Fitting a minibinder to a YlxR domain

An exposed strand offers a binder backbone hydrogen bonds, but its surroundings complicate the job. On this target, a YlxR domain-containing protein from unclassified Candidatus Epulonipiscium, greasy side chains lie beside arginines and lysines. A partner has to cover the former while leaving the charges either paired or in water. All structures and binding effects here were predicted, not measured.

Target sequence: MKDKQELIRVVRSNMGTVSIDFTGKSPGRGAYICNNLDCLQRAIKTRGLERSFKTAVPKCIYEELLRQGSV

Starting minibinder, 75 residues: MNELEKLIEIFEKDGLIIAVVDDDEIAKQMAAVFKALGLDFIIERIDPDDYDEEERERREYYYRLFKSLKEELNA

Predicted structure:
Amino acid sequence: MKDKQELIRVVRSNMGTVSIDFTGKSPGRGAYICNNLDCLQRAIKTRGLERSFKTAVPKCIYEELLRQGSV
Amino acid sequence: MNELEKLIEIFEKDGLIIAVVDDDEIAKQMAAVFKALGLDFIIERIDPDDYDEEERERREYYYRLFKSLKEELNA
């Protein structure tokens, strides 16, 4: 990946589905997280995404976020 | 106590800054400042029609705090 994105946008759809928003334009509730491992790990540890979306966040989303920030 | 000290206290207490905005450019500006300060954060981008009362109050709080920080940095 040549272009470093400094933020990752995660959205919750009207149906409660959580996904990473690669377009940056998806409507609805979204959250921006900095794209580095420390920030992502802290957000996971504090349940930041669950507090923001007011719903459980699937482990696969956390795994994808960590993959985005780890390398 | 200045706005920077307040922001640091929130980070130390909560372990993470969770700000609320309704504009993508403001979100990027906040992220740049928080990153420069070494703070970890989530910035909730919520359309004006989607926020509840608590989220509206947090949006207003962080918006004022951030405006004051920008003015101090630009002075």

The binder's second strand paired with target Gly30 and Tyr32, with helices and loops making contacts around it. A script chose swaps in the binder, building each candidate on the best design so far, called the parent.

The first candidate, p.Ala32Ser/p.Tyr51Trp, changed a second-helix residue and a loop residue, neither in steady contact with the target. Against the parent, it likely tied on binding. The replacements found no lasting partners either, which may explain the tie, and the parent stayed.

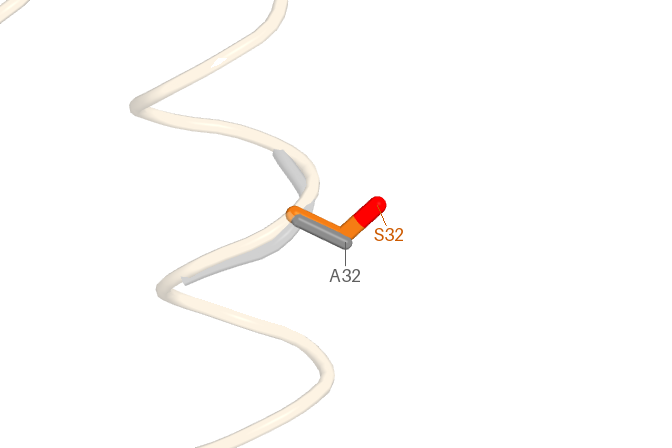
Close-up of p.Ala32Ser, with the old side chain gray and the new one orange; target residues, blue in these views, are too distant to appear. Only one of the repeated predictions is pictured each time, with dashes for its possible hydrogen bonds; the text goes by what most predictions agree on, which may be fewer bonds.

In p.Phe11Ala/p.Glu25Arg/p.Glu44Val/p.Glu55Asp, the outgoing Phe11 had leaned on target Arg42, strand residue Glu44 had hydrogen-bonded to target Ser52, and Glu55 had paired with target Arg29 and Lys54. Glu25 had no steady partner. This variant's predicted binding outperformed the parent's, and it became the new parent. Val44 nestled against target Arg29 and Ser52, Asp55 kept both salt bridges, and Ala11 and Arg25 sat free. Binder Asp50 and Glu54 gained bridges to target Arg12 and Lys54, respectively. Valine suits strands and may have helped, though the swaps were not separated.

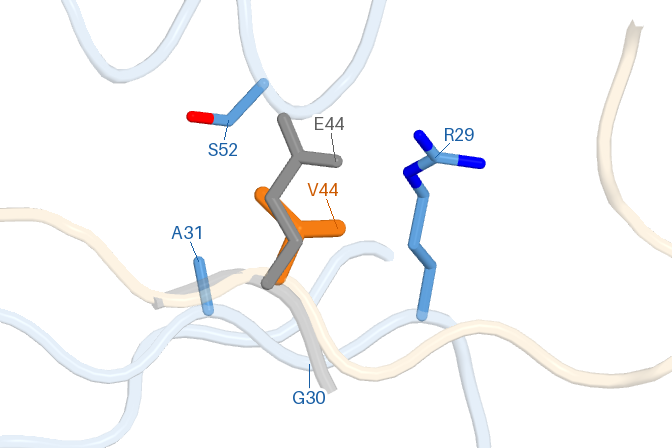
The p.Glu44Val swap beside target Arg29, Gly30, Ala31 and Ser52.

Next, p.Lys35His/p.Val44Tyr replaced that valine and a second-helix lysine paired with target Glu6. Predicted binding got much worse. His35 lost the salt bridge, Tyr44 lay against target Ala31 and Ser52, and binder Asp50 let go of target Arg12. Lost charge pairs and a bulky ring could both have contributed.

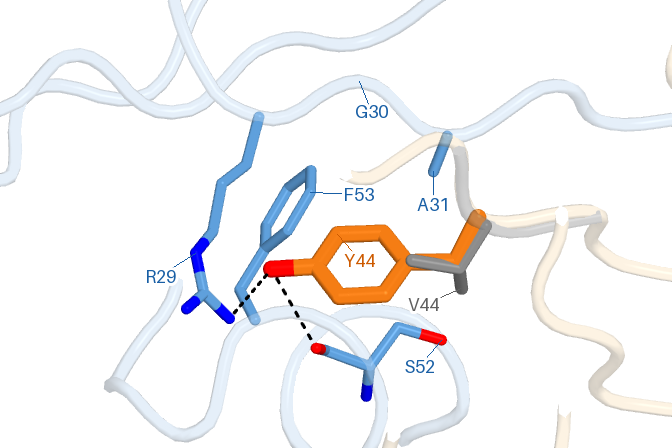
The p.Val44Tyr swap among target Arg29, Ala31, Ser52 and Phe53.

With p.Asp14Glu/p.Leu16Ile, the changes fell on a first-helix aspartate that grazed target Thr46 and Arg51 and a loop leucine resting on target Arg42 and Ala43. Engineered into the parent, the pair tightened modelled binding and was carried forward. Ile16 kept the leucine's partners, while Glu14 made a backbone hydrogen bond with target Arg51, perhaps seating this corner better.

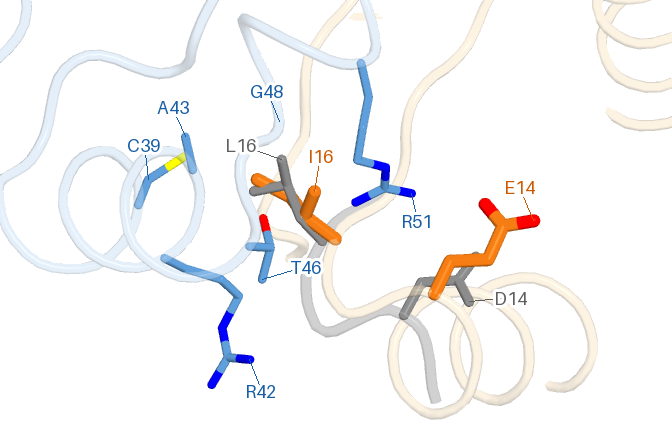
The p.Asp14Glu/p.Leu16Ile swaps near target Arg42, Ala43, Thr46 and Arg51.

The candidate p.Asp40Glu/p.Asp50Ala/p.Glu54Asp/p.Asp55Asn altered four salt-bridging acids. Strand residue Asp40 had paired with target Arg42, loop residue Asp50 with target Arg12, and the two third-helix acids with target Lys54, Asp55 also reaching target Arg29. Against the parent, it likely lost on binding. Glu40 kept its bridge but approached the like charge of target Asp38, and the other three lost theirs, suggesting a poorer electrostatic match.

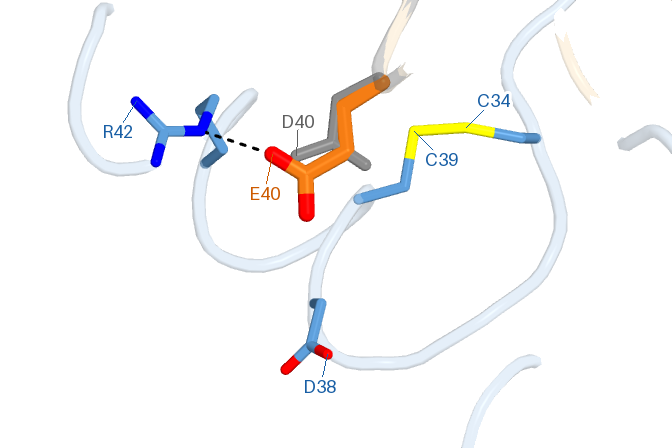
The p.Asp40Glu swap with target Cys34, Asp38, Cys39 and Arg42.

In p.Val44Glu/p.Arg45Glu, acids replaced the valine against target Arg29 and Ser52 and an arginine whose backbone bonded to target Gly30. The variant underperformed the parent in predicted binding. Glu44 and Glu45 bridged to target Arg29 and Arg9, respectively, but binder Ile42 left target Ile33 and binder Glu54 left target Lys54. Charge pairs compete with water, and these may not have repaid the losses.

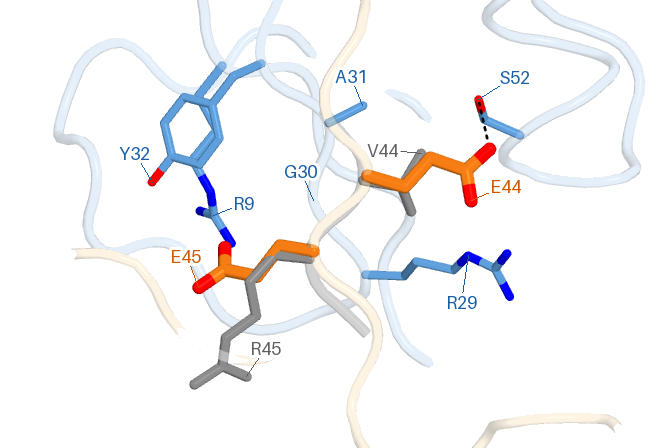
The p.Val44Glu/p.Arg45Glu swaps facing target Arg9, Arg29, Gly30 and Ser52.

Then p.Gly15His/p.Ala31Met enlarged a loop glycine that skimmed target Arg42 and Thr46 and a second-helix alanine touching target Leu7. Computed binding got worse. His15 engaged both of the glycine's neighbours and Met31 also reached target Tyr32, but binder Asp24 and Ala27 lost that ring, and Glu14 lost its bond to target Arg51. The added bulk may have displaced useful contacts.

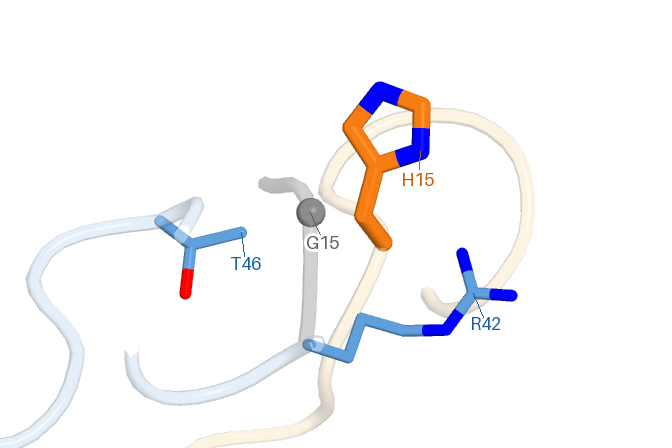
The p.Gly15His swap next to target Arg42 and Thr46.

The pair p.Ala27Leu/p.Arg45Phe changed a second-helix alanine on target Tyr32 and the strand arginine bonded to target Gly30. Built into the parent, it tightened predicted binding and was kept. Leu27 and Phe45 retained those contacts, and binder Ile42 gained target Ala31, although Asp24 lost its hydrogen bond to target Tyr32. Better nonpolar cover for the ring, or less positive charge near a basic surface, could explain the gain.

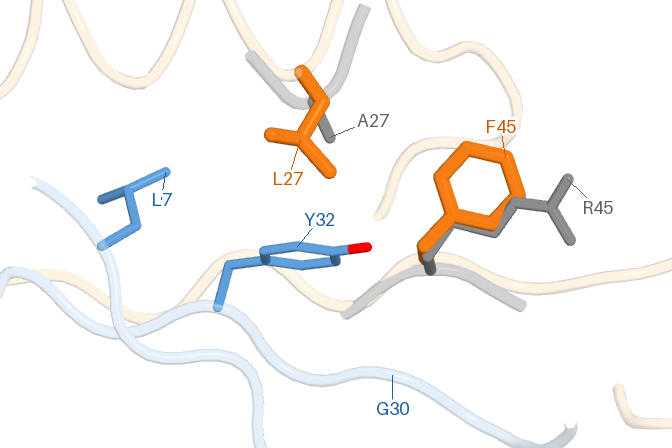
The p.Ala27Leu/p.Arg45Phe swaps around target Leu7, Gly30 and Tyr32.

In p.Ile18Leu/p.Ala31Ser/p.Val44Ala/p.Asp52Ala, the old residues had touched, in order, target Gly48 and Arg51, target Leu7, target Arg29 and Ser52, and target Lys54. This candidate likely lost to the parent on binding, by a wide margin. Leu18 and Ser31 kept their partners, but Ala44 hardly reached the target and Ala52 gave up a salt bridge, making those two the more obvious suspects.

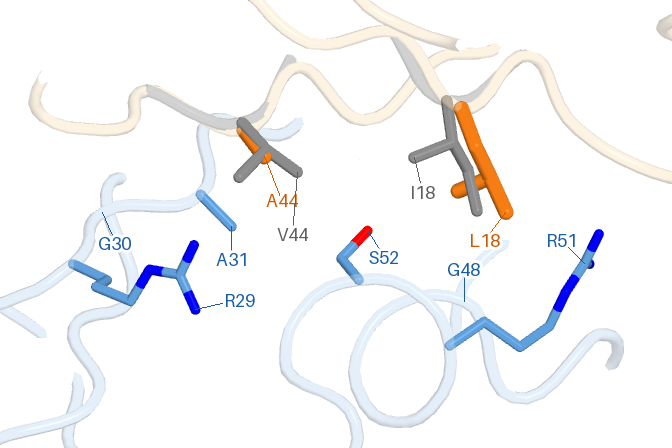
The p.Ile18Leu/p.Val44Ala swaps with target Arg29, Gly48, Arg51 and Ser52.

Two loop residues changed in p.Gly15Gln/p.Asp50Glu. In this parent, Gly15 made a backbone hydrogen bond to target Arg42, and Asp50 bridged target Arg12 and Arg29. Predicted binding fell short of the parent's. Gln15 traded the bond for contact with target Thr46, and Glu50 held nothing steadily. Loop geometry probably mattered, since keeping the charge did not keep the bridges.

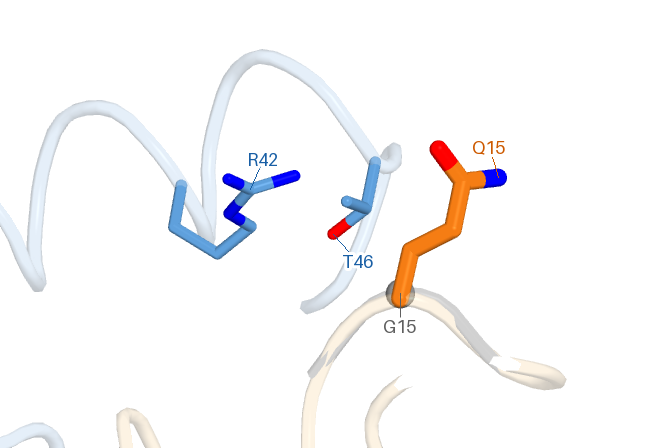
The p.Gly15Gln swap beside target Arg42 and Thr46.

The single swap p.Glu3Ala removed a first-helix acid with no lasting target contact. Predicted binding got better, and this became the parent. Ala3 made no steady contact either, so the contacts do not explain the gain.

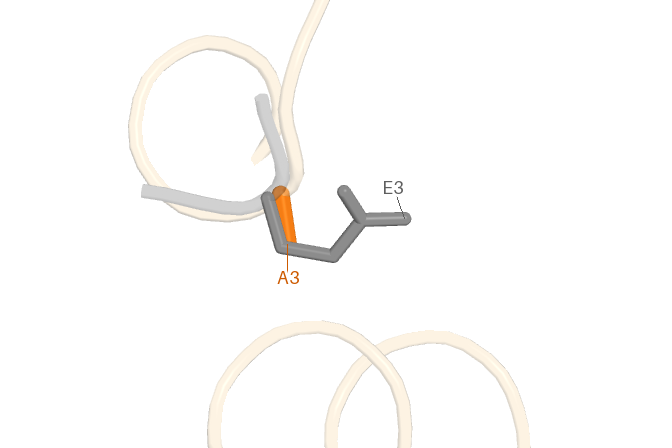
The p.Glu3Ala swap, with no target residue near enough to draw.

Next came p.Phe41Met/p.Ile43Ala/p.Phe45Leu/p.Glu54Val. Phe41 had rested on target Leu7 and Cys34, the backbones of Ile43 and Phe45 had bonded to target Tyr32 and Gly30, and Glu54 had paired with target Lys54. Together the swaps greatly loosened modelled binding. Met41 and Val54 only brushed the target, Ala43 kept its bond, and Leu45 exchanged its own for contact with target Tyr32. Weaker anchoring of the strand was a plausible cause.

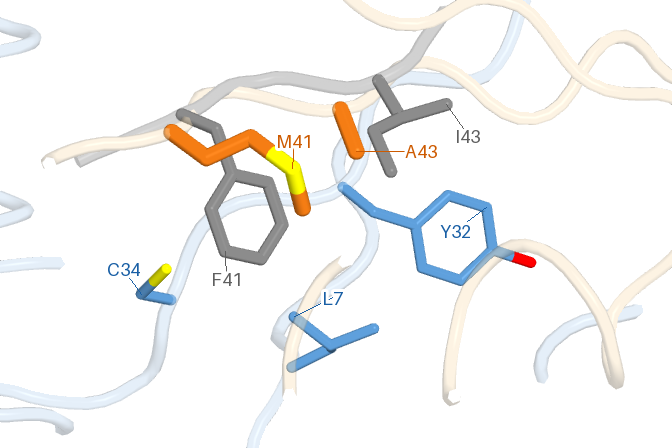
The p.Phe41Met/p.Ile43Ala swaps near target Leu7, Tyr32 and Cys34.

The candidate p.Lys35Arg/p.Ile42Val/p.Ile43Phe/p.Val44Glu changed the lysine paired with target Glu6 and three strand residues: Ile42 on target Ile33 and Gly48, Ile43 bonded to target Tyr32, and Val44 on target Arg29 and Ser52. Against the parent, it likely lost heavily on binding. Arg35 bonded only to the backbone of target Glu6, and Val42 no longer reached target Gly48. Phe43 kept its bond and Glu44 bridged to target Arg29, but binder Glu54 and Asp55 both released target Lys54. Thinner packing and disrupted charge pairs may have added up.

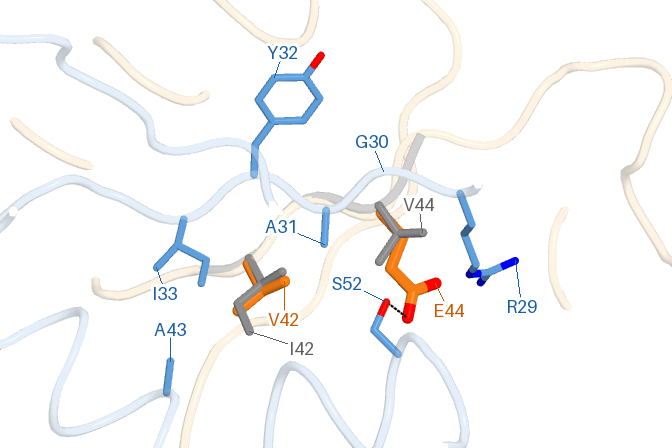
The p.Ile42Val/p.Val44Glu swaps along target Arg29, Tyr32, Ile33 and Ser52.

In p.Ile42Tyr/p.Asp55Thr, the same isoleucine changed along with the aspartate bridging target Arg29 and Lys54. The variant's predicted binding badly underperformed the parent's. It could not be placed reliably on the target, so crowding by tyrosine and the missing charge were only possible explanations.

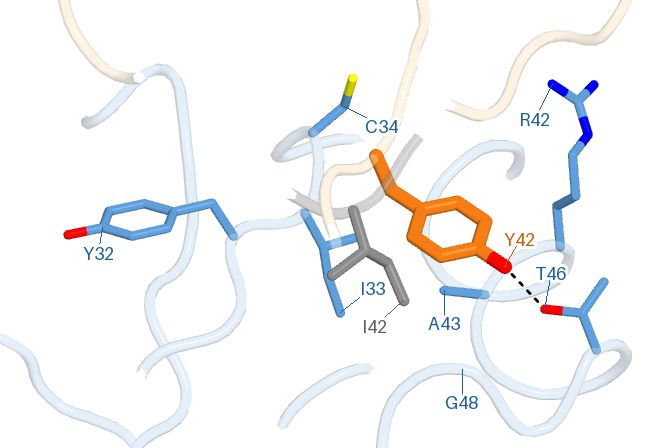
The p.Ile42Tyr swap amid target Ile33, Arg42, Ala43 and Gly48.

With p.Ile42Val/p.Asp52Leu, that isoleucine was shortened and a loop aspartate paired with target Lys54 turned nonpolar. Expected binding got worse. Val42 again kept target Ile33 but missed target Gly48, Leu52 found no partner, and binder Lys35 and Asp55 lost bridges to target Glu6 and Lys54. Either the missing methyl group or the missing charge could have been responsible.

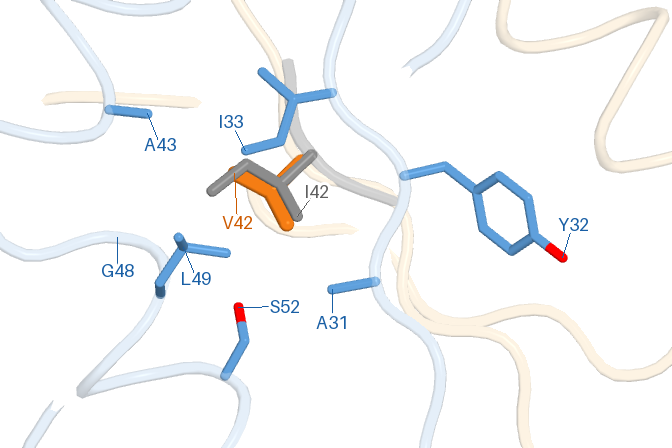
The p.Ile42Val swap among target Ile33, Ala43, Gly48 and Leu49.

The lone swap p.Ile18Glu put an acid where a first-strand isoleucine lay against target Arg51. It loosened predicted binding. Glu18 formed a salt bridge with that arginine, but binder Glu14 lost both its bridge and its backbone bond there. The new acid apparently competed for an occupied partner while sacrificing nonpolar contact.

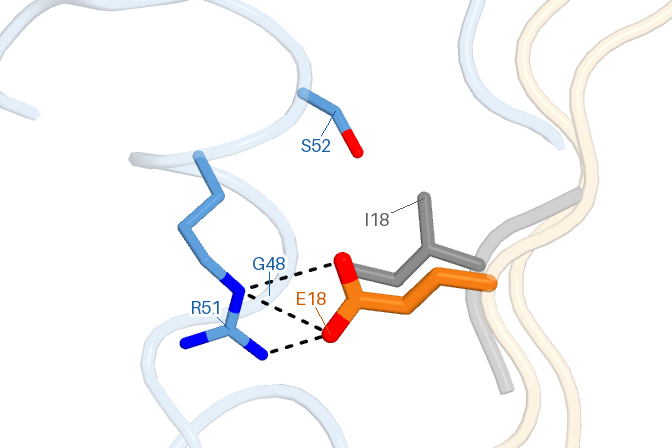
The p.Ile18Glu swap facing target Gly48, Arg51 and Ser52.

In p.Glu14Asp/p.Leu39Asp/p.Phe41Leu/p.Asp52Phe, Glu14 had held target Arg51, loop residue Leu39 had grazed target Cys34, Phe41 had covered target Leu7 and Cys34, and Asp52 had paired with target Lys54. Against the parent, it likely lost by a large margin on binding. No dependable bound arrangement emerged, though a smaller side chain and a new charge beside a greasy patch may have contributed.

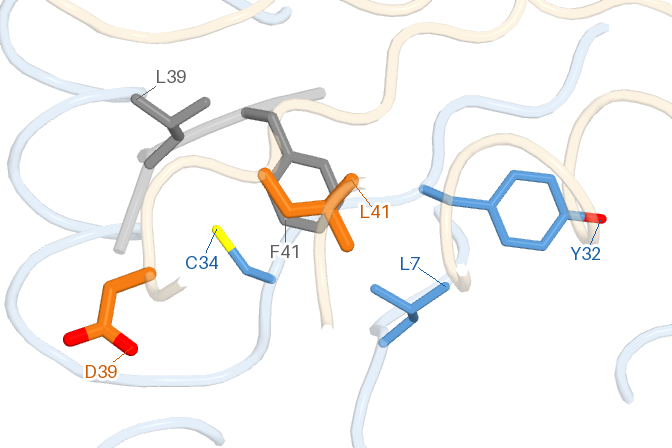
The p.Leu39Asp/p.Phe41Leu swaps, laid onto the parent's pose, with target Leu7, Tyr32 and Cys34.

The best design overall was the one produced by p.Glu3Ala, with far better predicted binding than the start. It carried p.Glu3Ala/p.Phe11Ala/p.Asp14Glu/p.Leu16Ile/p.Glu25Arg/p.Ala27Leu/p.Glu44Val/p.Arg45Phe/p.Glu55Asp.

Final sequence: MNALEKLIEIAEKEGIIIAVVDDDRILKQMAAVFKALGLDFIIVFIDPDDYDEEDRERREYYYRLFKSLKEELNA

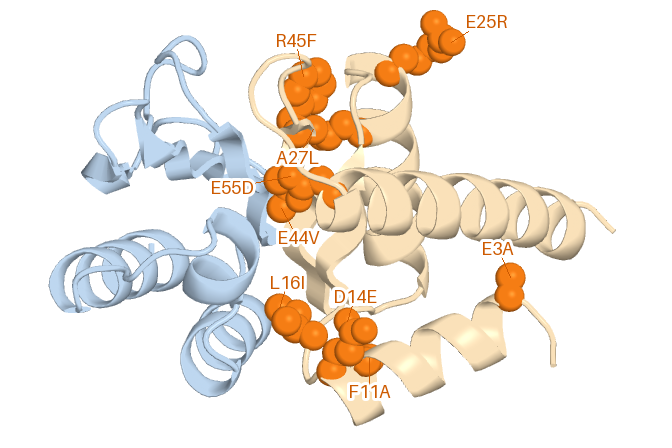
The final complex, with the target pale blue, the binder pale orange and side chains that differ from the start as orange spheres.

For this target, the predictions favor a binder strand whose backbone at positions 43 and 45 pairs with target Tyr32 and Gly30, backed by well-sized nonpolar side chains. That means phenylalanine at 41 for target Leu7 and Cys34, isoleucine at 42 for target Ile33 and Gly48, and valine at 44 for target Arg29 and Ser52. Around these, they favor binder Leu27 together with Phe45, aliphatic residues at 16 and 18, and small ones at 15 and 31.

At the rim, they favor binder Glu14 for target Arg51, Lys35 for target Glu6, Asp40 beside target Arg42, and acids at 50, 52, 54 and 55 facing target Arg12, Arg29 and Lys54. They argue against an acid at 18 or 44, resizing the strand's anchors, and adding a salt bridge at the expense of existing contacts. Most swaps came in groups, so most of these single-position preferences remain inferences.